# Reshaping a minibinder for a YCII-related protein

The target is a YCII-related domain-containing protein from Methanomicrobiales.

Target sequence: MNPVMRCMSQRLDFISLLRLKRPDFLTTMTPEEEVTMGEHIEYVRNLSALGNIAMSGAAVDGSVGIVIYRVDSADEARRLFYNDPAVIAGIGYPELHQFRIGHLTAS

Starting binder sequence: MSEERERILRKVAELFREYRRKYGLRFFSGEGQELSFEFVLAIKRGDIEKLEEIVELMSEFADTPEQKELVEILRELVEKLKS

Modelled complex:
Amino acid sequence: MNPVMRCMSQRLDFISLLRLKRPDFLTTMTPEEEVTMGEHIEYVRNLSALGNIAMSGAAVDGSVGIVIYRVDSADEARRLFYNDPAVIAGIGYPELHQFRIGHLTAS
Amino acid sequence: MSEERERILRKVAELFREYRRKYGLRFFSGEGQELSFEFVLAIKRGDIEKLEEIVELMSEFADTPEQKELVEILRELVEKLKS
């Protein structure tokens, strides 16, 4: 594959982590926090429909959520991540890193 | 929003939270937690069409008589919101 073809079709991946500030968040959410989580899910789903999500998930105990953004630039990753309703609401400690997926098993 | 509509929405929220507490999210597929949050958002917005959509999905995945009974109660409450 020549470099031009890779550049034209290849996008960057960025992993975001949101480590929830409260260890029992999923069992103690306020009504407002439940709504924020709904808004977060809607946000991620909309971005997934646009092709901007390589993967999303969360630790089962609710300690950390991850989203891997598929984007054209670091600036785009930052804009998408920091516009996430969960990040705006301040429910966790945000991290964002450029990321290379080493292995992904389909369906 | 009328007092009756608000009362019905509060009842829907209470029953949904009780379902979640009693049966957990694992009674739905791995999508159950996301559906739970979407349902709560729909309650907040008074989004009756979304509530009906999710109750229908819950009906498709209700396996026990107790789960089916709860889903039917939720469906009846959502139907009241349409009138």

All structures and binding effects described here are predicted by computer rather than measured in a laboratory.

## 1. R17→Y

In the starting design, R17 sits on the binder's first helix and only grazes target P31 and E34. Tyrosine is predicted to be tolerated. It merely brushes target E34, so there seems to be little to gain or lose in this pose. The starting design remains the parent sequence, the best design so far and the basis for the next candidate.

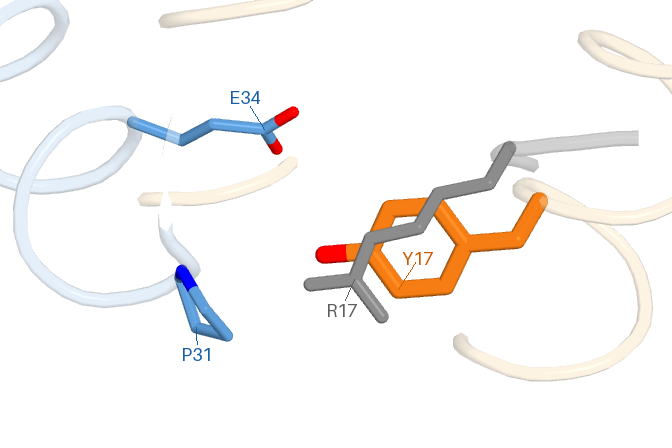
R17→Y beside target P31 and E34, with the old side chain in gray, the new one in orange and target residues in blue. Throughout, dashed lines are the polar contacts of just the one model drawn; the text counts only contacts that most of the models share.

## 2. L25→P

Binder L25 lies in the loop between the first two helices and makes no lasting contact with the target. With proline here, predicted binding is far stronger, and this candidate becomes the parent sequence.

P25 rests against target L26. The binder's first helix also engages, with A13 meeting target P31 and R17 meeting target T27 and T28. Proline restricts the backbone, so it may hold the loop in a shape that seats the neighboring helix better.

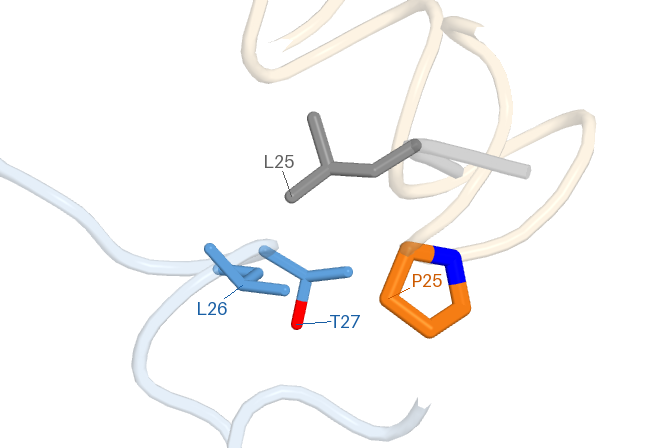
L25→P near target L26 and T27, with the old binder overlaid on the new pose.

## 3. E38→D

On the binder's second helix, E38 lies against target I41 and forms a salt bridge with target R45. Aspartate leaves predicted affinity about the same. The shorter side chain gives up the I41 contact but keeps the salt bridge, which may be enough to match glutamate. The parent sequence keeps E38.

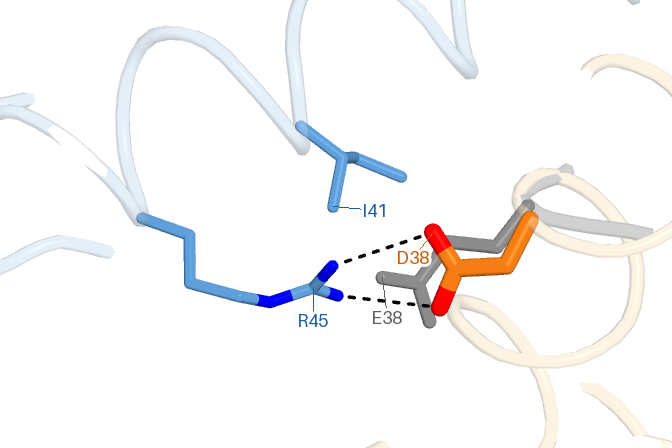
E38→D with target I41 and R45.

## 4. F37→M

F37, also on the binder's second helix, nestles among target M29, E34, M37 and I41. Methionine is predicted to be harmless, though it is not carried forward. It stays in touch with target M29 and M37 while losing E34 and I41. A flexible, nonpolar chain can apparently stand in for the ring against these methionines.

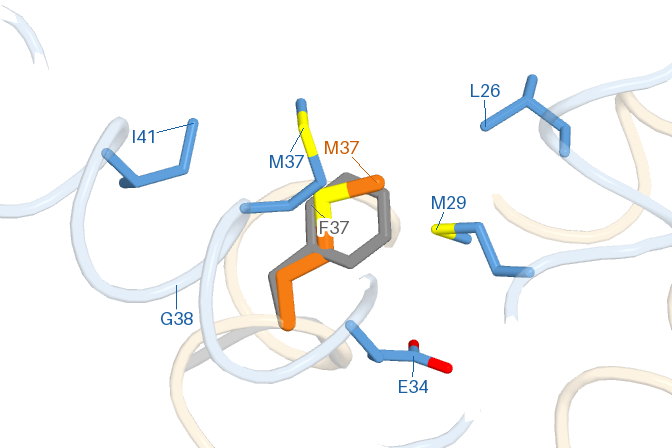
F37→M among target M29, E34, M37 and I41.

## 5. F16→M

F16, on the binder's first helix, has only a glancing contact with target E34. With methionine, the modelled interface deteriorates sharply, and the candidate is dropped.

M16 has no steady partner on the target. Binder A13 loses target P31, R17 shifts from target T27 and T28 to a salt bridge with target E34, and L41 picks up target E42. These scattered changes suggest that the phenylalanine ring helps position the first helix, an indirect job that its own contacts would not reveal.

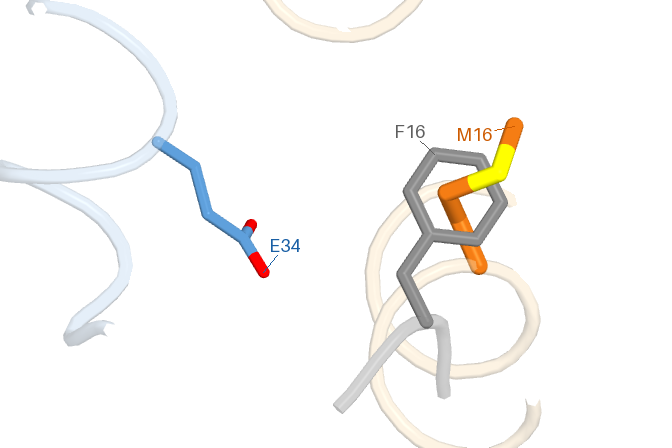
F16→M next to target E34.

## 6. L41→Q

From the second helix, binder L41 covers target G38 and E39. Glutamine is predicted to be highly damaging, so leucine stays.

Q41 keeps those contacts and adds a hydrogen bond to target E42. Elsewhere, binder L9 reaches target V35 and K44 forms a salt bridge with target E39, while R17 no longer lies against target T27. The contacts alone do not explain so large a loss. One possibility is that the surface left open by the target's glycine needs a nonpolar cover, and burying an amide there is costly.

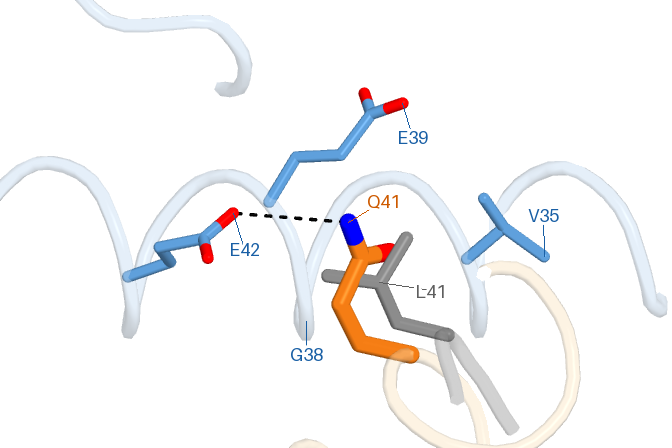
L41→Q facing target V35, G38, E39 and E42.

## 7. E38→L

Binder E38 still touches target I41 and pairs with the charge of target R45. Replacing it with leucine is predicted to be advantageous, and the parent sequence now carries L25→P + E38→L.

L38 fits against target I41, E42 and R45, while binder E31 gains a salt bridge to that same arginine. Leucine probably suits the nonpolar surface formed by the isoleucine and the carbon stems of the charged residues, leaving a neighbor to satisfy the charge.

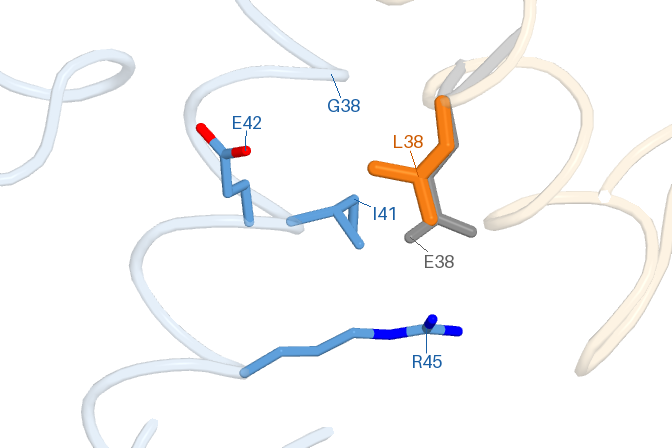
E38→L alongside target G38, I41, E42 and R45.

## 8. R21→K

R21, on the binder's first helix, leans on target T27 and donates a hydrogen bond to its backbone. Predicted binding is essentially unchanged with lysine. K21 keeps the contact without the hydrogen bond, and binder R26 gains a hydrogen bond to the backbone of target A59, which may offset the loss. The parent sequence retains R21.

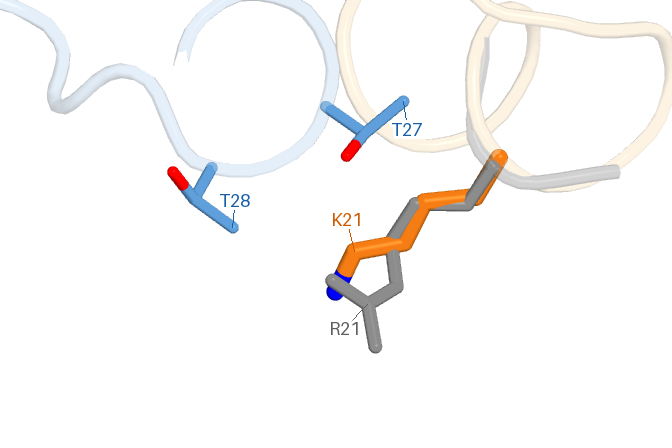
R21→K by target T27 and T28.

## 9. R20→Y

Binder R20, on the first helix, touches target L26 and makes a salt bridge with target E34. Predicted affinity is much lower with tyrosine, and the replacement is discarded.

Y20 finds no stable contact. Binder R21 also stops resting on target T27, and P25 parts from target L26. A neutral ring cannot reproduce the salt bridge, and losing that anchor probably loosens this whole end of the interface.

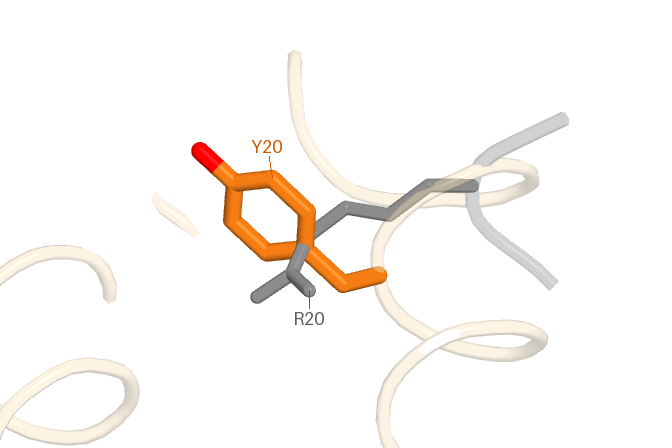
R20→Y with the old binder overlaid on the new pose and no target residue near enough to draw.

## 10. R17→H

In the current parent sequence, R17 donates a hydrogen bond to the backbone of target T27. Histidine is predicted to be harmful and is not kept. H17 only skims target E34 and is probably too short to reach the T27 backbone. Tyrosine may have been tolerated earlier because the starting design had no such bond to lose.

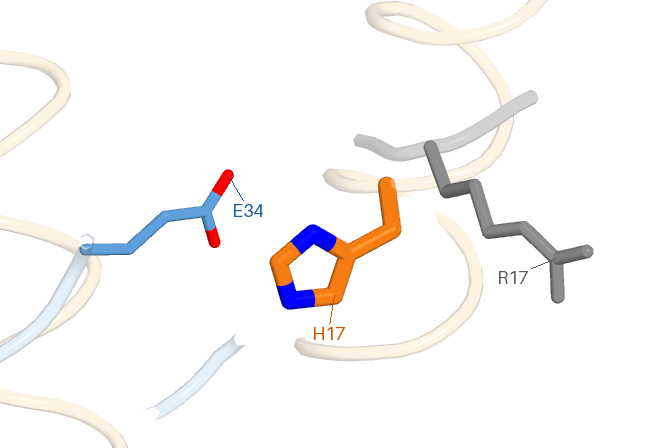
R17→H near target E34, with the old binder superimposed on the new pose.

## 11. R17→W

Tryptophan now replaces the same binder arginine, the partner of the target's T27 backbone. Predicted binding is weaker, so R17 remains.

W17 settles against target P31 and E34 instead. Meanwhile, binder A13 loses target P31, R20 loses target L26, and R21 loses its hydrogen bond to target T27. The bulky ring seems to make its own contacts at the expense of its neighbors on the helix.

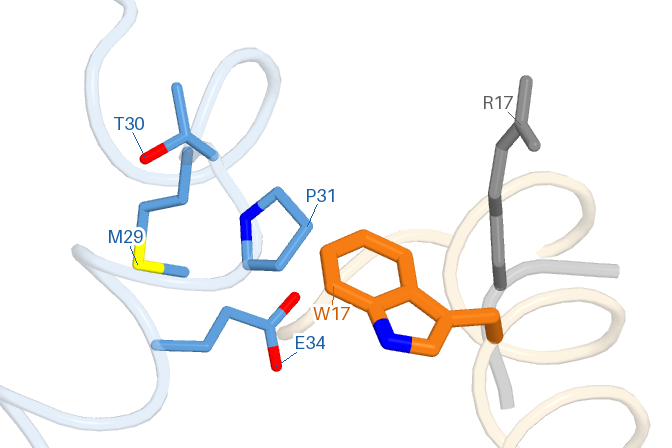
R17→W with target M29, T30, P31 and E34, the old binder overlaid on the new pose.

## 12. F37→Y

This replacement adds a hydroxyl to binder F37, the ring that contacts target M29, E34, M37 and I41. It is predicted to be tolerated, and the parent sequence is unchanged.

Y37 preserves all those contacts, presumably because the ring fills the same space. Elsewhere, binder R26 takes over from R20 against target L26 and forms a hydrogen bond to the backbone of target A59, with no clear predicted benefit.

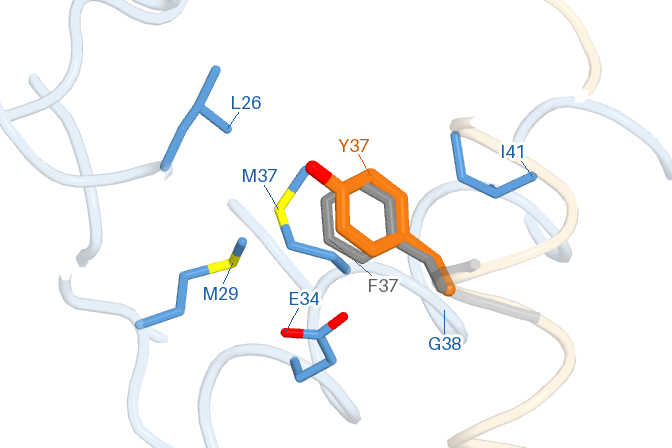
F37→Y surrounded by target L26, M29, E34, M37 and I41.

## 13. L38→N

Binder L38 spans target I41, E42 and R45. The modelled interface deteriorates with asparagine, and leucine is retained.

N38 makes only faint contact with target G38 and I41, and the salt bridge from binder E31 to target R45 disappears. Asparagine likely falls short because it offers neither leucine's nonpolar surface nor the negative charge of glutamate or aspartate.

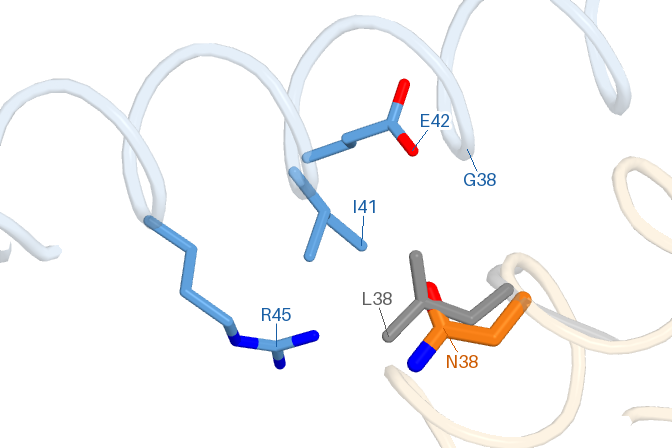
L38→N opposite target G38, I41, E42 and R45.

## 14. R17→K

Here lysine replaces binder R17, which bonds to the backbone of target T27. Predicted affinity holds steady, and the parent sequence keeps arginine.

K17 runs along target T27, T28 and M29 and donates a hydrogen bond to the M29 backbone. Unlike the rings tried here, a long, flexible, positive side chain appears able to reach the backbone oxygens of this stretch.

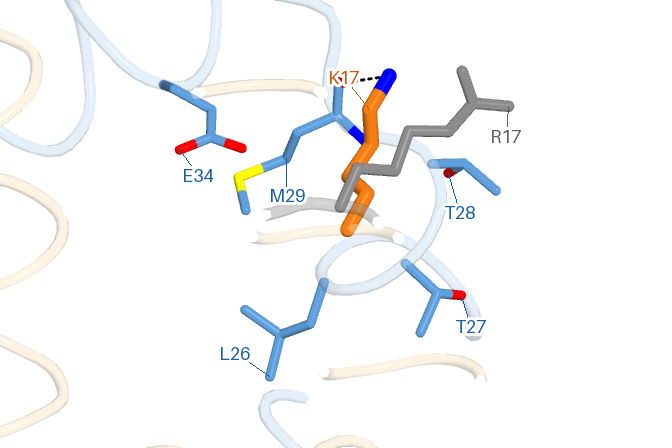
R17→K beside target T27, T28 and M29.

## 15. P25→I

P25, in the binder's loop, rests on target L26. Isoleucine is predicted to be harmless but is not adopted.

I25 keeps that contact and also reaches target D61, so proline's ring is evidently not essential. Isoleucine branches close to the backbone and may restrain the loop in a way the original leucine does not, although the contacts cannot establish this.

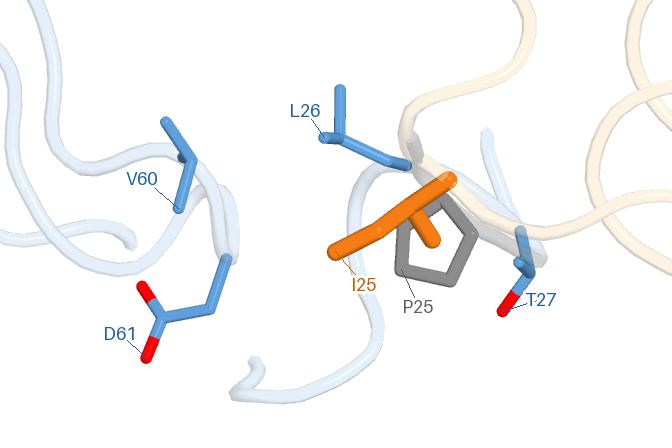
P25→I with target L26, T27, V60 and D61.

## 16. F37→I

Isoleucine replaces binder F37 in its seat among target M29, E34, M37 and I41. The replacement is predicted to be damaging, so phenylalanine stays.

I37 touches target M37 and I41 but misses M29 and E34. Binder R20 also loses target L26, and V40 loses target V35. Since methionine gives up the E34 contact without a predicted penalty, the likelier problem is reach: phenylalanine, tyrosine and methionine all extend to target M29, and isoleucine does not.

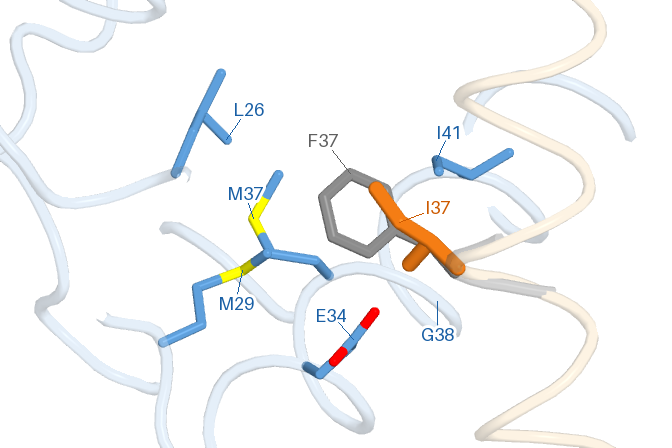
F37→I amid target M29, E34, M37 and I41.

## The resulting design

The best design is candidate 7, carrying L25→P + E38→L. Its predicted binding is far stronger than that of the starting binder, and its interface is modelled with confidence.

Final binder sequence: MSEERERILRKVAELFREYRRKYGPRFFSGEGQELSFLFVLAIKRGDIEKLEEIVELMSEFADTPEQKELVEILRELVEKLKS

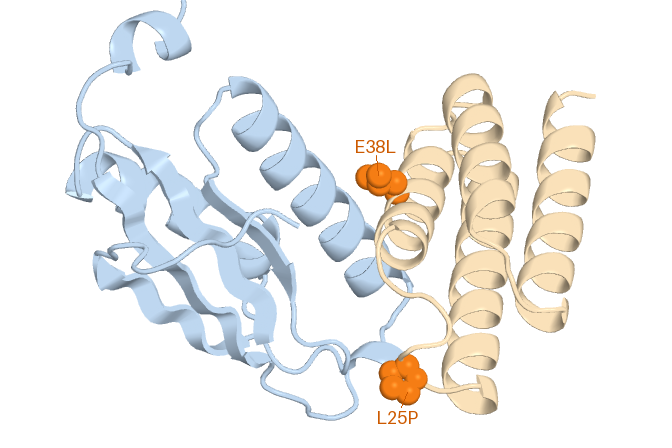
The whole final complex, with the target in pale blue, the binder in pale orange and the side chains from L25→P + E38→L as orange spheres.

## What this target wants from a binder

The predictions favor a nonpolar center on the binder's second helix. Position 37 needs a side chain that reaches target M29 as well as M37, such as phenylalanine, tyrosine or methionine. Leucine is the best residue tried at position 38, against target I41, E42 and R45, and at position 41, over target G38 and E39. Salt bridges border this patch in the model, joining binder E31 and E34 to target R45, and binder R45 to target E42.

On the first helix, the predictions favor long, positive side chains: arginine at position 20 for target E34, and arginine or lysine at 17 and 21 for the stretch around target T27. They also favor proline or isoleucine at loop position 25, against target L26, and keeping binder F16 despite its minimal direct contact.

The binder replacements to avoid, by these predictions, are methionine at 16, tyrosine at 20 and glutamine at 41 above all, followed by histidine or tryptophan at 17, isoleucine at 37 and asparagine at 38.